Tuning a minibinder against an SLH domain-containing protein

The target, an SLH domain-containing protein: MKKLLCALLLGSLLMTPTFANDLGGDFLEFLANDERVAKNTWLEYSSDQSVVDFLHSIGMTKFPKLNDFLPNNLITRAEASKFFVKFAEQQGLARKVNDEAACSFSDIEKYQKLDLYQTMLQSCQYGLFNGSEGKFNPDGNLTNGEAIAVLIRMIEGKKLDESSELHWSLAYLKKVKEARLILNQLATAGETNIQPLNQKINRIDMGRLFEGVNYKKNLEKKIADFLR

The starting binder, 79 residues long: MTKKEKYIEELDDLFKRLMRLLIKMKRSGKDVSGVADLVPKVVPVENALEFSADEDDPDLNKKAEKAIKEARKYLKENE

Backbone model:
């Protein structure tokens, strides 16, 4: 139970066996299940500038100022692949999931001379952006459903069940709700309201998902360090 | 120490004190809801201060002062 909750959010439970066996194991399970600690409280304190500050601090943008980050621009699948690859590597969540041969796309040739060509291929090799019918759709704007799917694939190290006739990303929506990583625009999304999953995500809100993962990881680390 | 560094140190100290109180209350069978609400409020503010390039950001300072004030009041009444 505790191991699964930590693995879901952070992709690993990095605590030592000695720490987990003392008093910390049952206490960490309590904190993970307490809805007040599990709330999306980072959203209360998050600002667009705090997202840029975080991304800049980990080398994902060279721009320390919000206006230079272009926060309200939509983001393409090609650009998003670069952000997700960098974040997965920074978090130690980059795992080879797909062979290079499985990551061949007919619609990325125009990017051959750009760094985005390599990050699109890497994103597929990490199991993050898998494409459809031999195409990546590099110039397509990223949707909320796609953003949370890539995020959860990164955390889980695998795809979830995408067979729902209502919306392919519903399993991922369930996971981000359970992890309390749900953005405000997805608060009412579900089986009876799938439209928010198809809406496009902007650059700042994609970055806010990364800020949320880091907040959860830092909170768990601070608690683990305290209990040691 | 800079103003930002002082806030970070204060928030880290308050986190540790809140955690000690939470453990004490849990072991005594007491309701931990008040302290559990405060722990997740101090960590995001500390993170934002740590990641900010500015040594004196009025918005972050206000958020830090609010979190510190709430945590100090609760600790004074319950510690």
């Amino acid at each position: 139970m505790k191991k699964l909750l930590c693995a879901l959010l952070l992709g690993s439970l990095l605590m030592t066996p000695t720490f987990a066996n003392d008093l910390g194991g049952d206490f960490l399970e309590f904190l993970a299940n307490d809805e007040r600690v599990a709330k999306n409280t980072w959203l209360e304190y998050s600002s667009d500038q705090s997202v840029v500050d975080f991304l800049h601090s980990i080398g994902m943008t060279k721009f320390p100022k919000l206006n230079d980050f272009l926060p309200n621009n939509l983001i393409t699948r090609a650009e998003a692949s670069k952000f997700f690859v960098k974040f997965a590597e920074q978090q130690g969540l980059a795992r080879k999931v797909n062979d290079e041969a499985a990551c061949s796309f007919s619609d990325i040739e125009k990017y051959q001379k750009l760094d985005l060509y390599q990050t699109m291929l890497q994103s597929c090799q990490y199991g993050l952006f898998n494409g459809s019918e031999g195409k990546f759709n590099p110039d397509g704007n990223l949707t909320n459903g796609e953003a949370i799917a890539v995020l959860i694939r990164m955390i889980e190290g695998k795809k979830l069940d995408e067979s729902s006739e209502l919306h392919w990303s519903l399993a991922y929506l369930k996971k981000v709700k359970e992890a309390r990583l749900i953005l405000n625009q997805l608060a009412t999304a579900g089986e009876t309201n799938i439209q928010p999953l198809n809406q496009k995500i902007n650059r700042i809100d994609m970055g806010r998902l990364f800020e949320g993962v880091n907040y959860k990881k830092n909170l768990e680390k601070k608690i683990a360090d305290f209990l040691r | 120490m800079t103003k930002k560094e002082k806030y970070i140190e204060e928030l880290d100290d308050l986190f540790k004190r809140l955690m000690r109180l939470l453990i004490k209350m849990k072991r005594s069978g007491k309701d931990v809801s008040g302290v559990a609400d405060l722990v997740p409020k101090v960590v995001p503010v500390e993170n934002a201060l740590e990641f900010s390039a500015d040594e004196d950001d009025p918005d972050l300072n206000k958020k830090a002062e609010k979190a510190i004030k709430e945590a100090r009041k609760y600790l004074k009444e319950n510690e």

The site is mostly helical. It includes the target's Phe27 and Phe30, a stretch from Arg36 to Ser57, and a helix bearing Tyr215, Lys222, Ile223 and Phe226. All structures and outcomes here are a model's predictions of binding, not measurements. Each mutant is compared with the reference, the best design so far.

1. Problem: What do F15V and K41E do to the starting binder? Solution: The mutant is far less likely to bind, by the model. The binder's Phe15, in helix 1, had rested on the target's Lys222 and Ile223, and Lys41, in helix 2, on the target's Tyr45. No reliable pose emerges, so either the lost ring or the reversed charge could be responsible.

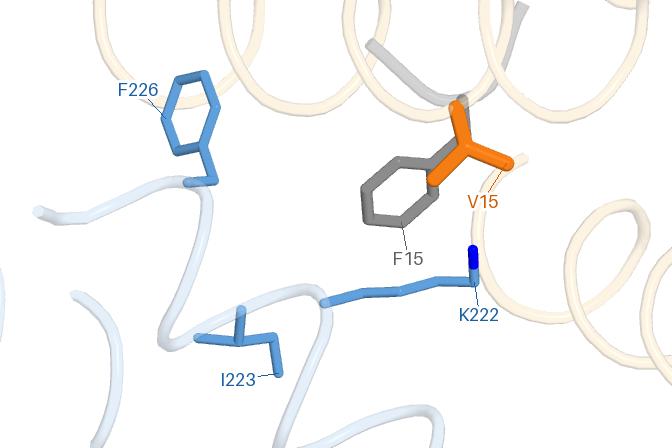
F15V beside the target's Lys222, Ile223 and Phe226, with the old side chain gray, the new one orange and the target blue. Each close-up shows one of several predicted models, with close polar atoms joined by dashes; the description keeps to bonds found in a majority of the models.

2. Problem: How do P40M and F51Y, both in helix 2, fare? Solution: This mutant scores above the start and becomes the reference. Pro40 only grazed the target, whereas Met40 reaches its Leu31, Val37, Thr41 and Leu219. Tyr51 keeps the ring's contacts with the target's Asp53, Phe54 and Ser57, and adds hydrogen bonds to Asn214 and Asn218. Either gain could matter.

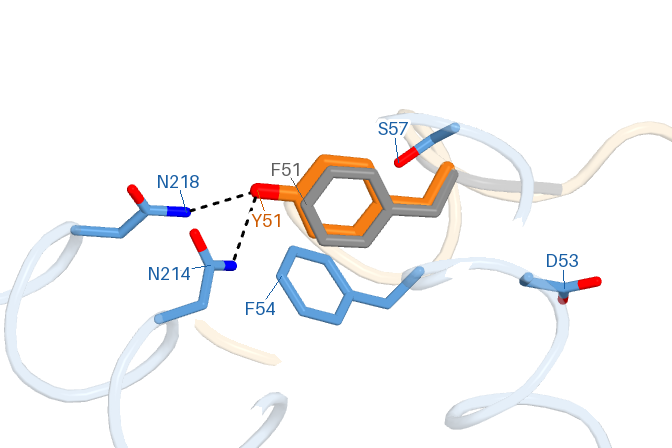
F51Y with the target's Asp53, Phe54, Ser57, Asn214 and Asn218.

3. Problem: What about S33T and A48M, also in helix 2? Solution: The pair is superior by the score, and both are carried forward. Thr33 keeps serine's hydrogen bond to the target's Arg36 and also packs against it. Ala48 had no lasting contact, while Met48 spans the target's Tyr45, Ser46 and Ser50. The extra buried surface plausibly helps.

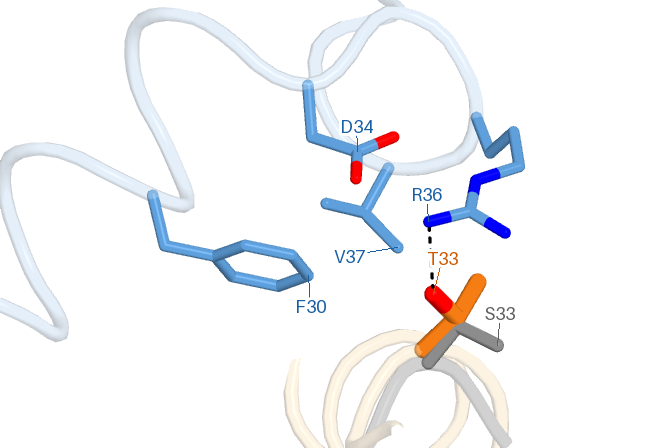
S33T near the target's Phe30, Arg36 and Val37.

4. Problem: What happens when E46Q and D56N neutralize two acids? Solution: The score holds level, and the reference stays. In helix 2, Glu46's salt bridge to the target's Lys222 becomes a hydrogen bond, so that charge seems dispensable. The binder's loop position 56 makes no regular contact with either side chain.

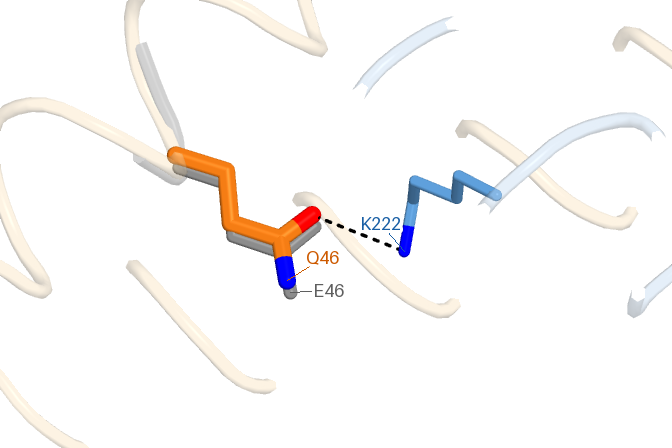
E46Q facing the target's Lys222.

5. Problem: Do V32L and K41M change the prediction? Solution: The mutant ties with the reference and is set aside. Loop residue Leu32 meets the target's Phe30 as valine did, and Met41 replaces lysine against the target's Tyr45. That ring apparently accepts a long carbon chain without a positive tip.

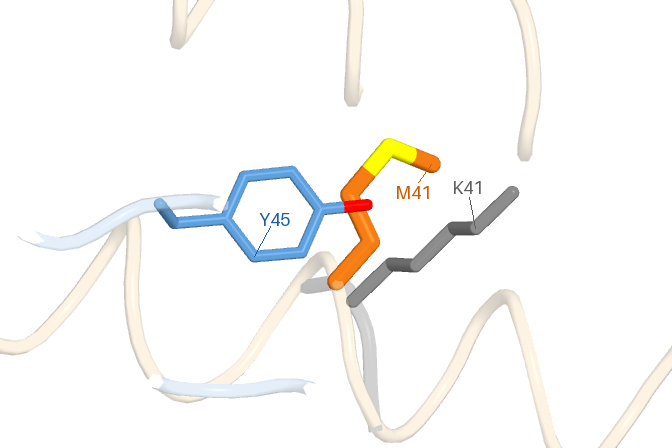
K41M against the target's Tyr45.

6. Problem: Where do D37R and E46M leave the design? Solution: It is about as likely to bind as before, by the model, so neither is kept. Asp37, in helix 2, only brushed the target's Arg36 and Val37; arginine hydrogen-bonds to the Arg36 backbone. Met46 swaps the salt bridge with the target's Lys222 for packing, again suggesting that the acid is optional.

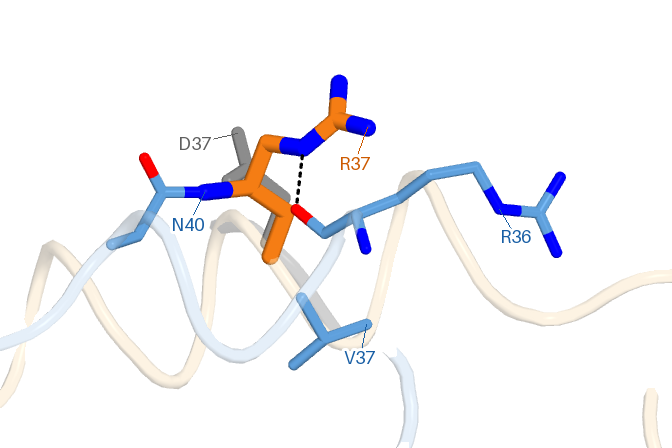
D37R near the target's Arg36, Val37 and Asn40.

7. Problem: How does helix 1 take F15Y and I23K? Solution: The mutant scores below the reference. The binder's Phe15 lay across the target's Lys222, Ile223 and Phe226; tyrosine keeps only Lys222, hydrogen-bonding to its backbone. Position 23 trades faint contact with the target's Phe226 and Leu227 for packing on its Leu23. A hydroxyl may sit poorly in this oily patch, though the new lysine could also contribute.

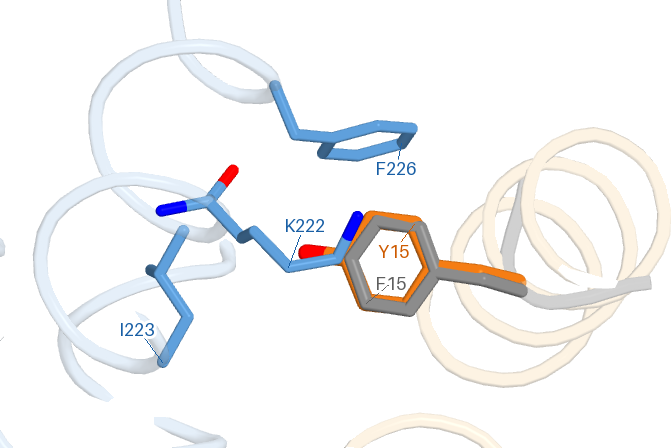
F15Y with the target's Lys222, Ile223 and Phe226.

8. Problem: What follows from shortening two helix 1 side chains with K16G and R20S? Solution: The score hardly moves, and the reference stands. Lys16 and Arg20 both leaned on the target's Phe226, which their replacements scarcely reach. These contacts seem to contribute little.

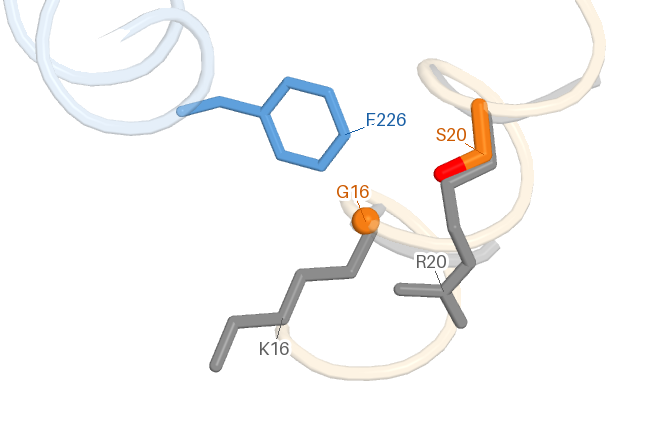
K16G and R20S beside the target's Phe226.

9. Problem: How do F15H and N47E compare with the reference? Solution: They are far inferior by the score, and the model cannot place the binder with confidence. Histidine is more polar than Phe15, a doubtful match for the target's Ile223 and Phe226. Glu47 adds charge in helix 2, where asparagine lightly touched the target's Tyr215 and Asn218. The two effects cannot be separated.

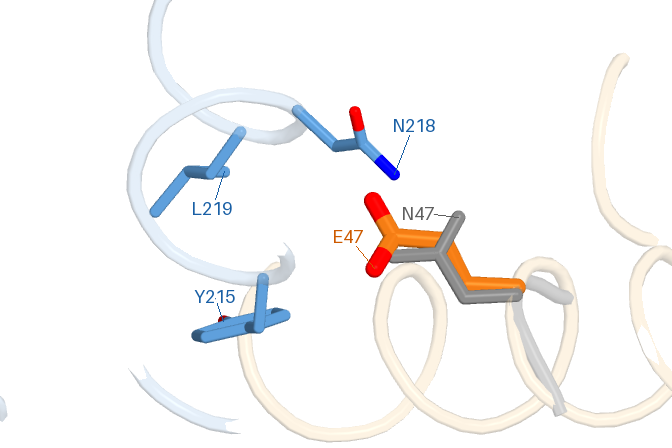
N47E, overlaid on the earlier design's pose, near the target's Tyr215, Asn218 and Leu219.

10. Problem: What comes of M40Q and P44A in helix 2? Solution: The mutant is more likely to bind, by the model, and takes over as the reference. Met40 packed against the target's Leu31 and Leu219. Gln40 instead touches its Thr41, hydrogen-bonds to the Val37 backbone and makes a backbone hydrogen bond with Tyr215. Ala44 loses proline's contacts with the target's Trp42 and Tyr45 but keeps Tyr215. The new hydrogen bonds may help, as may removing a proline from a helix.

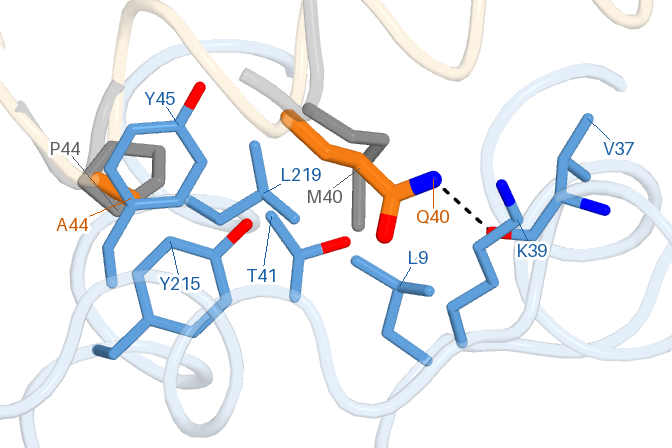
M40Q and P44A among the target's Val37, Thr41, Tyr45, Tyr215 and Leu219.

11. Problem: Do K16E and I23Q make a difference in helix 1? Solution: The result is level by the score, and neither is retained. Glu16 lies against the target's Phe226 just as lysine did, and Gln23 meets that ring more fully than isoleucine. Both positions appear to tolerate polar side chains.

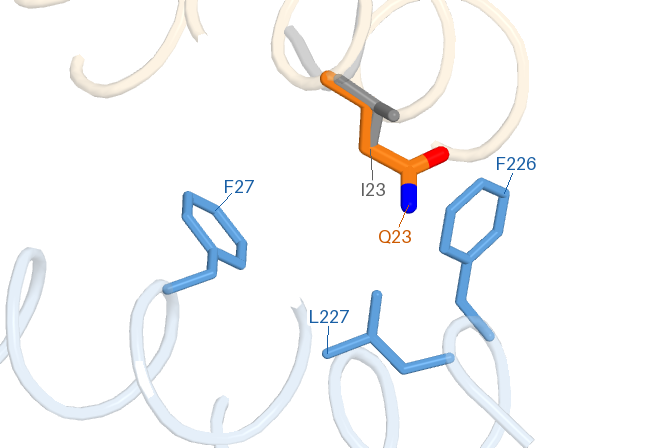
I23Q near the target's Phe27, Phe226 and Leu227.

12. Problem: How do L22M and M48F perform? Solution: The mutant scores alongside the reference, which stays. Met22, in helix 1, preserves leucine's contact with the target's Phe27. Phe48 keeps methionine's partners and adds the target's Trp42 and Glu211, yet the wider footprint brings no evident benefit.

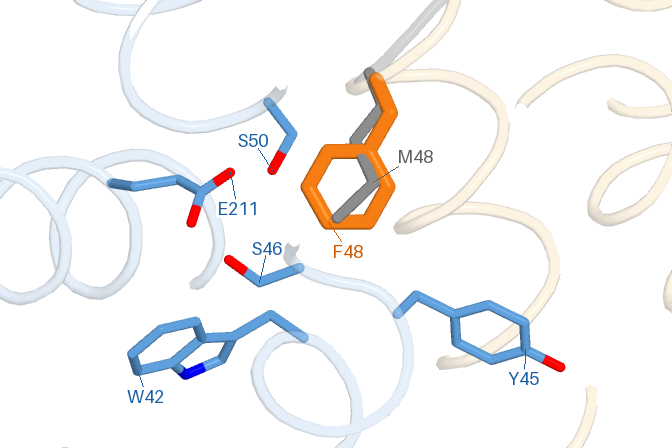
M48F with the target's Trp42, Tyr45, Ser46, Ser50 and Glu211.

13. Problem: What is the effect of two tyrosines, R20Y and D37Y? Solution: Predicted binding is essentially unchanged, and both are dropped. Tyr20 has less contact with the target's Phe226 than arginine had. Tyr37 gives up aspartate's salt bridge to the target's Lys39 but packs against Thr41 and Glu44, hydrogen-bonding to the latter. The gains and losses may cancel.

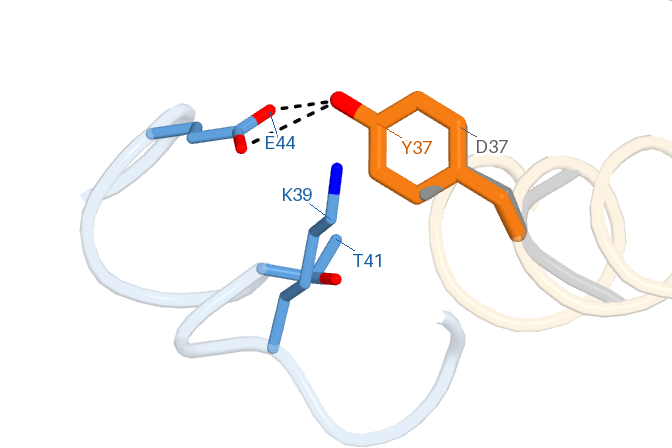
D37Y beside the target's Lys39, Thr41 and Glu44.

14. Problem: What does the model make of F15I and R27D in helix 1? Solution: The mutant is inferior by the score. Ile15 only skims the target's Lys222 and misses Ile223 and Phe226, suggesting that hydrophobicity cannot replace the ring's reach. Position 27 has no lasting contact before or after, but the binder's Asp31 and Thr33 lose polar links to the target's Arg36, so an indirect effect is possible.

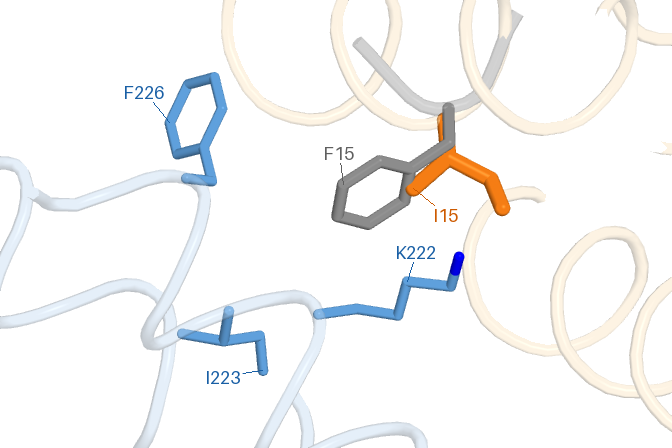
F15I with the target's Lys222, Ile223 and Phe226.

15. Problem: What happens with two positive charges, M19R and E46K? Solution: The mutant scores far below the reference, with no dependable pose. Arg19, in helix 1, puts a charge where methionine nestled against the target's Ile223 and Phe226. Lys46 could repel the target's Lys222, which glutamate attracted. Either could account for the fall.

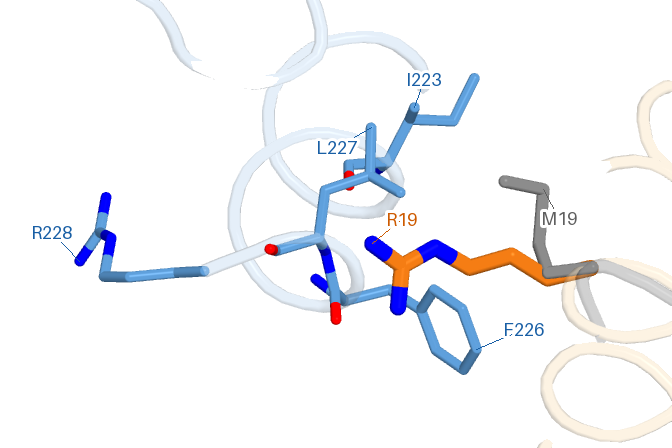
M19R, overlaid on the earlier design's pose, near the target's Ile223, Phe226, Leu227 and Arg228.

16. Problem: How do T33E and A44L fare in helix 2? Solution: By the model, binding is about equally likely, so the reference remains. Glu33 still packs against the target's Arg36 and Val37 but lacks threonine's hydrogen bond. Leu44 adds the target's Thr41, Trp42 and Tyr45 to alanine's Tyr215 contact. The binder's Val43 and Met48 lose contacts, perhaps offsetting that gain.

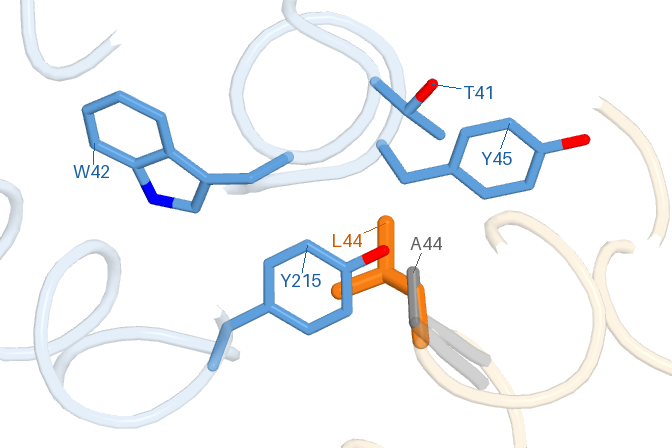
A44L among the target's Thr41, Trp42, Tyr45 and Tyr215.

The best design overall is mutant 10, which carries S33T, P40Q, P44A, A48M and F51Y. It scores far above the start, and its predicted interface is confident.

Its sequence: MTKKEKYIEELDDLFKRLMRLLIKMKRSGKDVTGVADLVQKVVAVENMLEYSADEDDPDLNKKAEKAIKEARKYLKENE

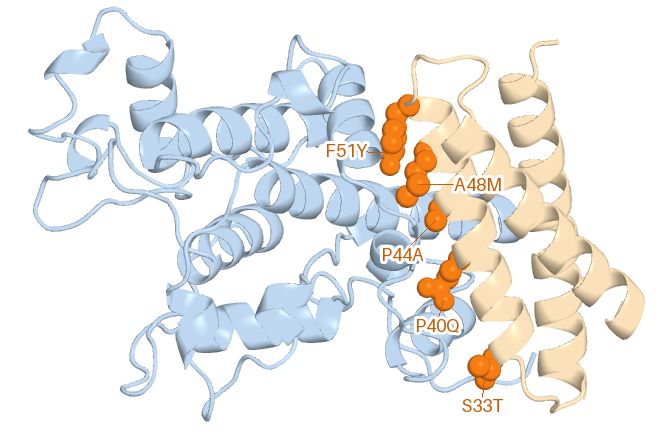
The final complex, with the target pale blue, the binder pale orange and side chains that differ from the start as orange spheres.

What does this target want? In helix 1, the predictions favor Phe15 and Met19 against the target's Ile223 and Phe226. Every mutant that replaces either scores lower, although each also carries a second substitution.

In helix 2, they favor Thr33 beside the target's Arg36, Gln40 hydrogen-bonding near its Val37, and alanine or leucine at 44 against its Tyr215. They also favor a large hydrophobic side chain at 48, over the target's Tyr45, and Tyr51 against its Phe54. These gains come in pairs, so individual credit is uncertain.

Binder positions 16, 20 and 37 accept varied side chains, and 46 can be acidic or neutral. The predictions argue against smaller or more polar residues at 15 and a charge at 19. Lysine at 46 and glutamate at 41 or 47 also warrant caution, since each appears only in a mutant that scores far lower.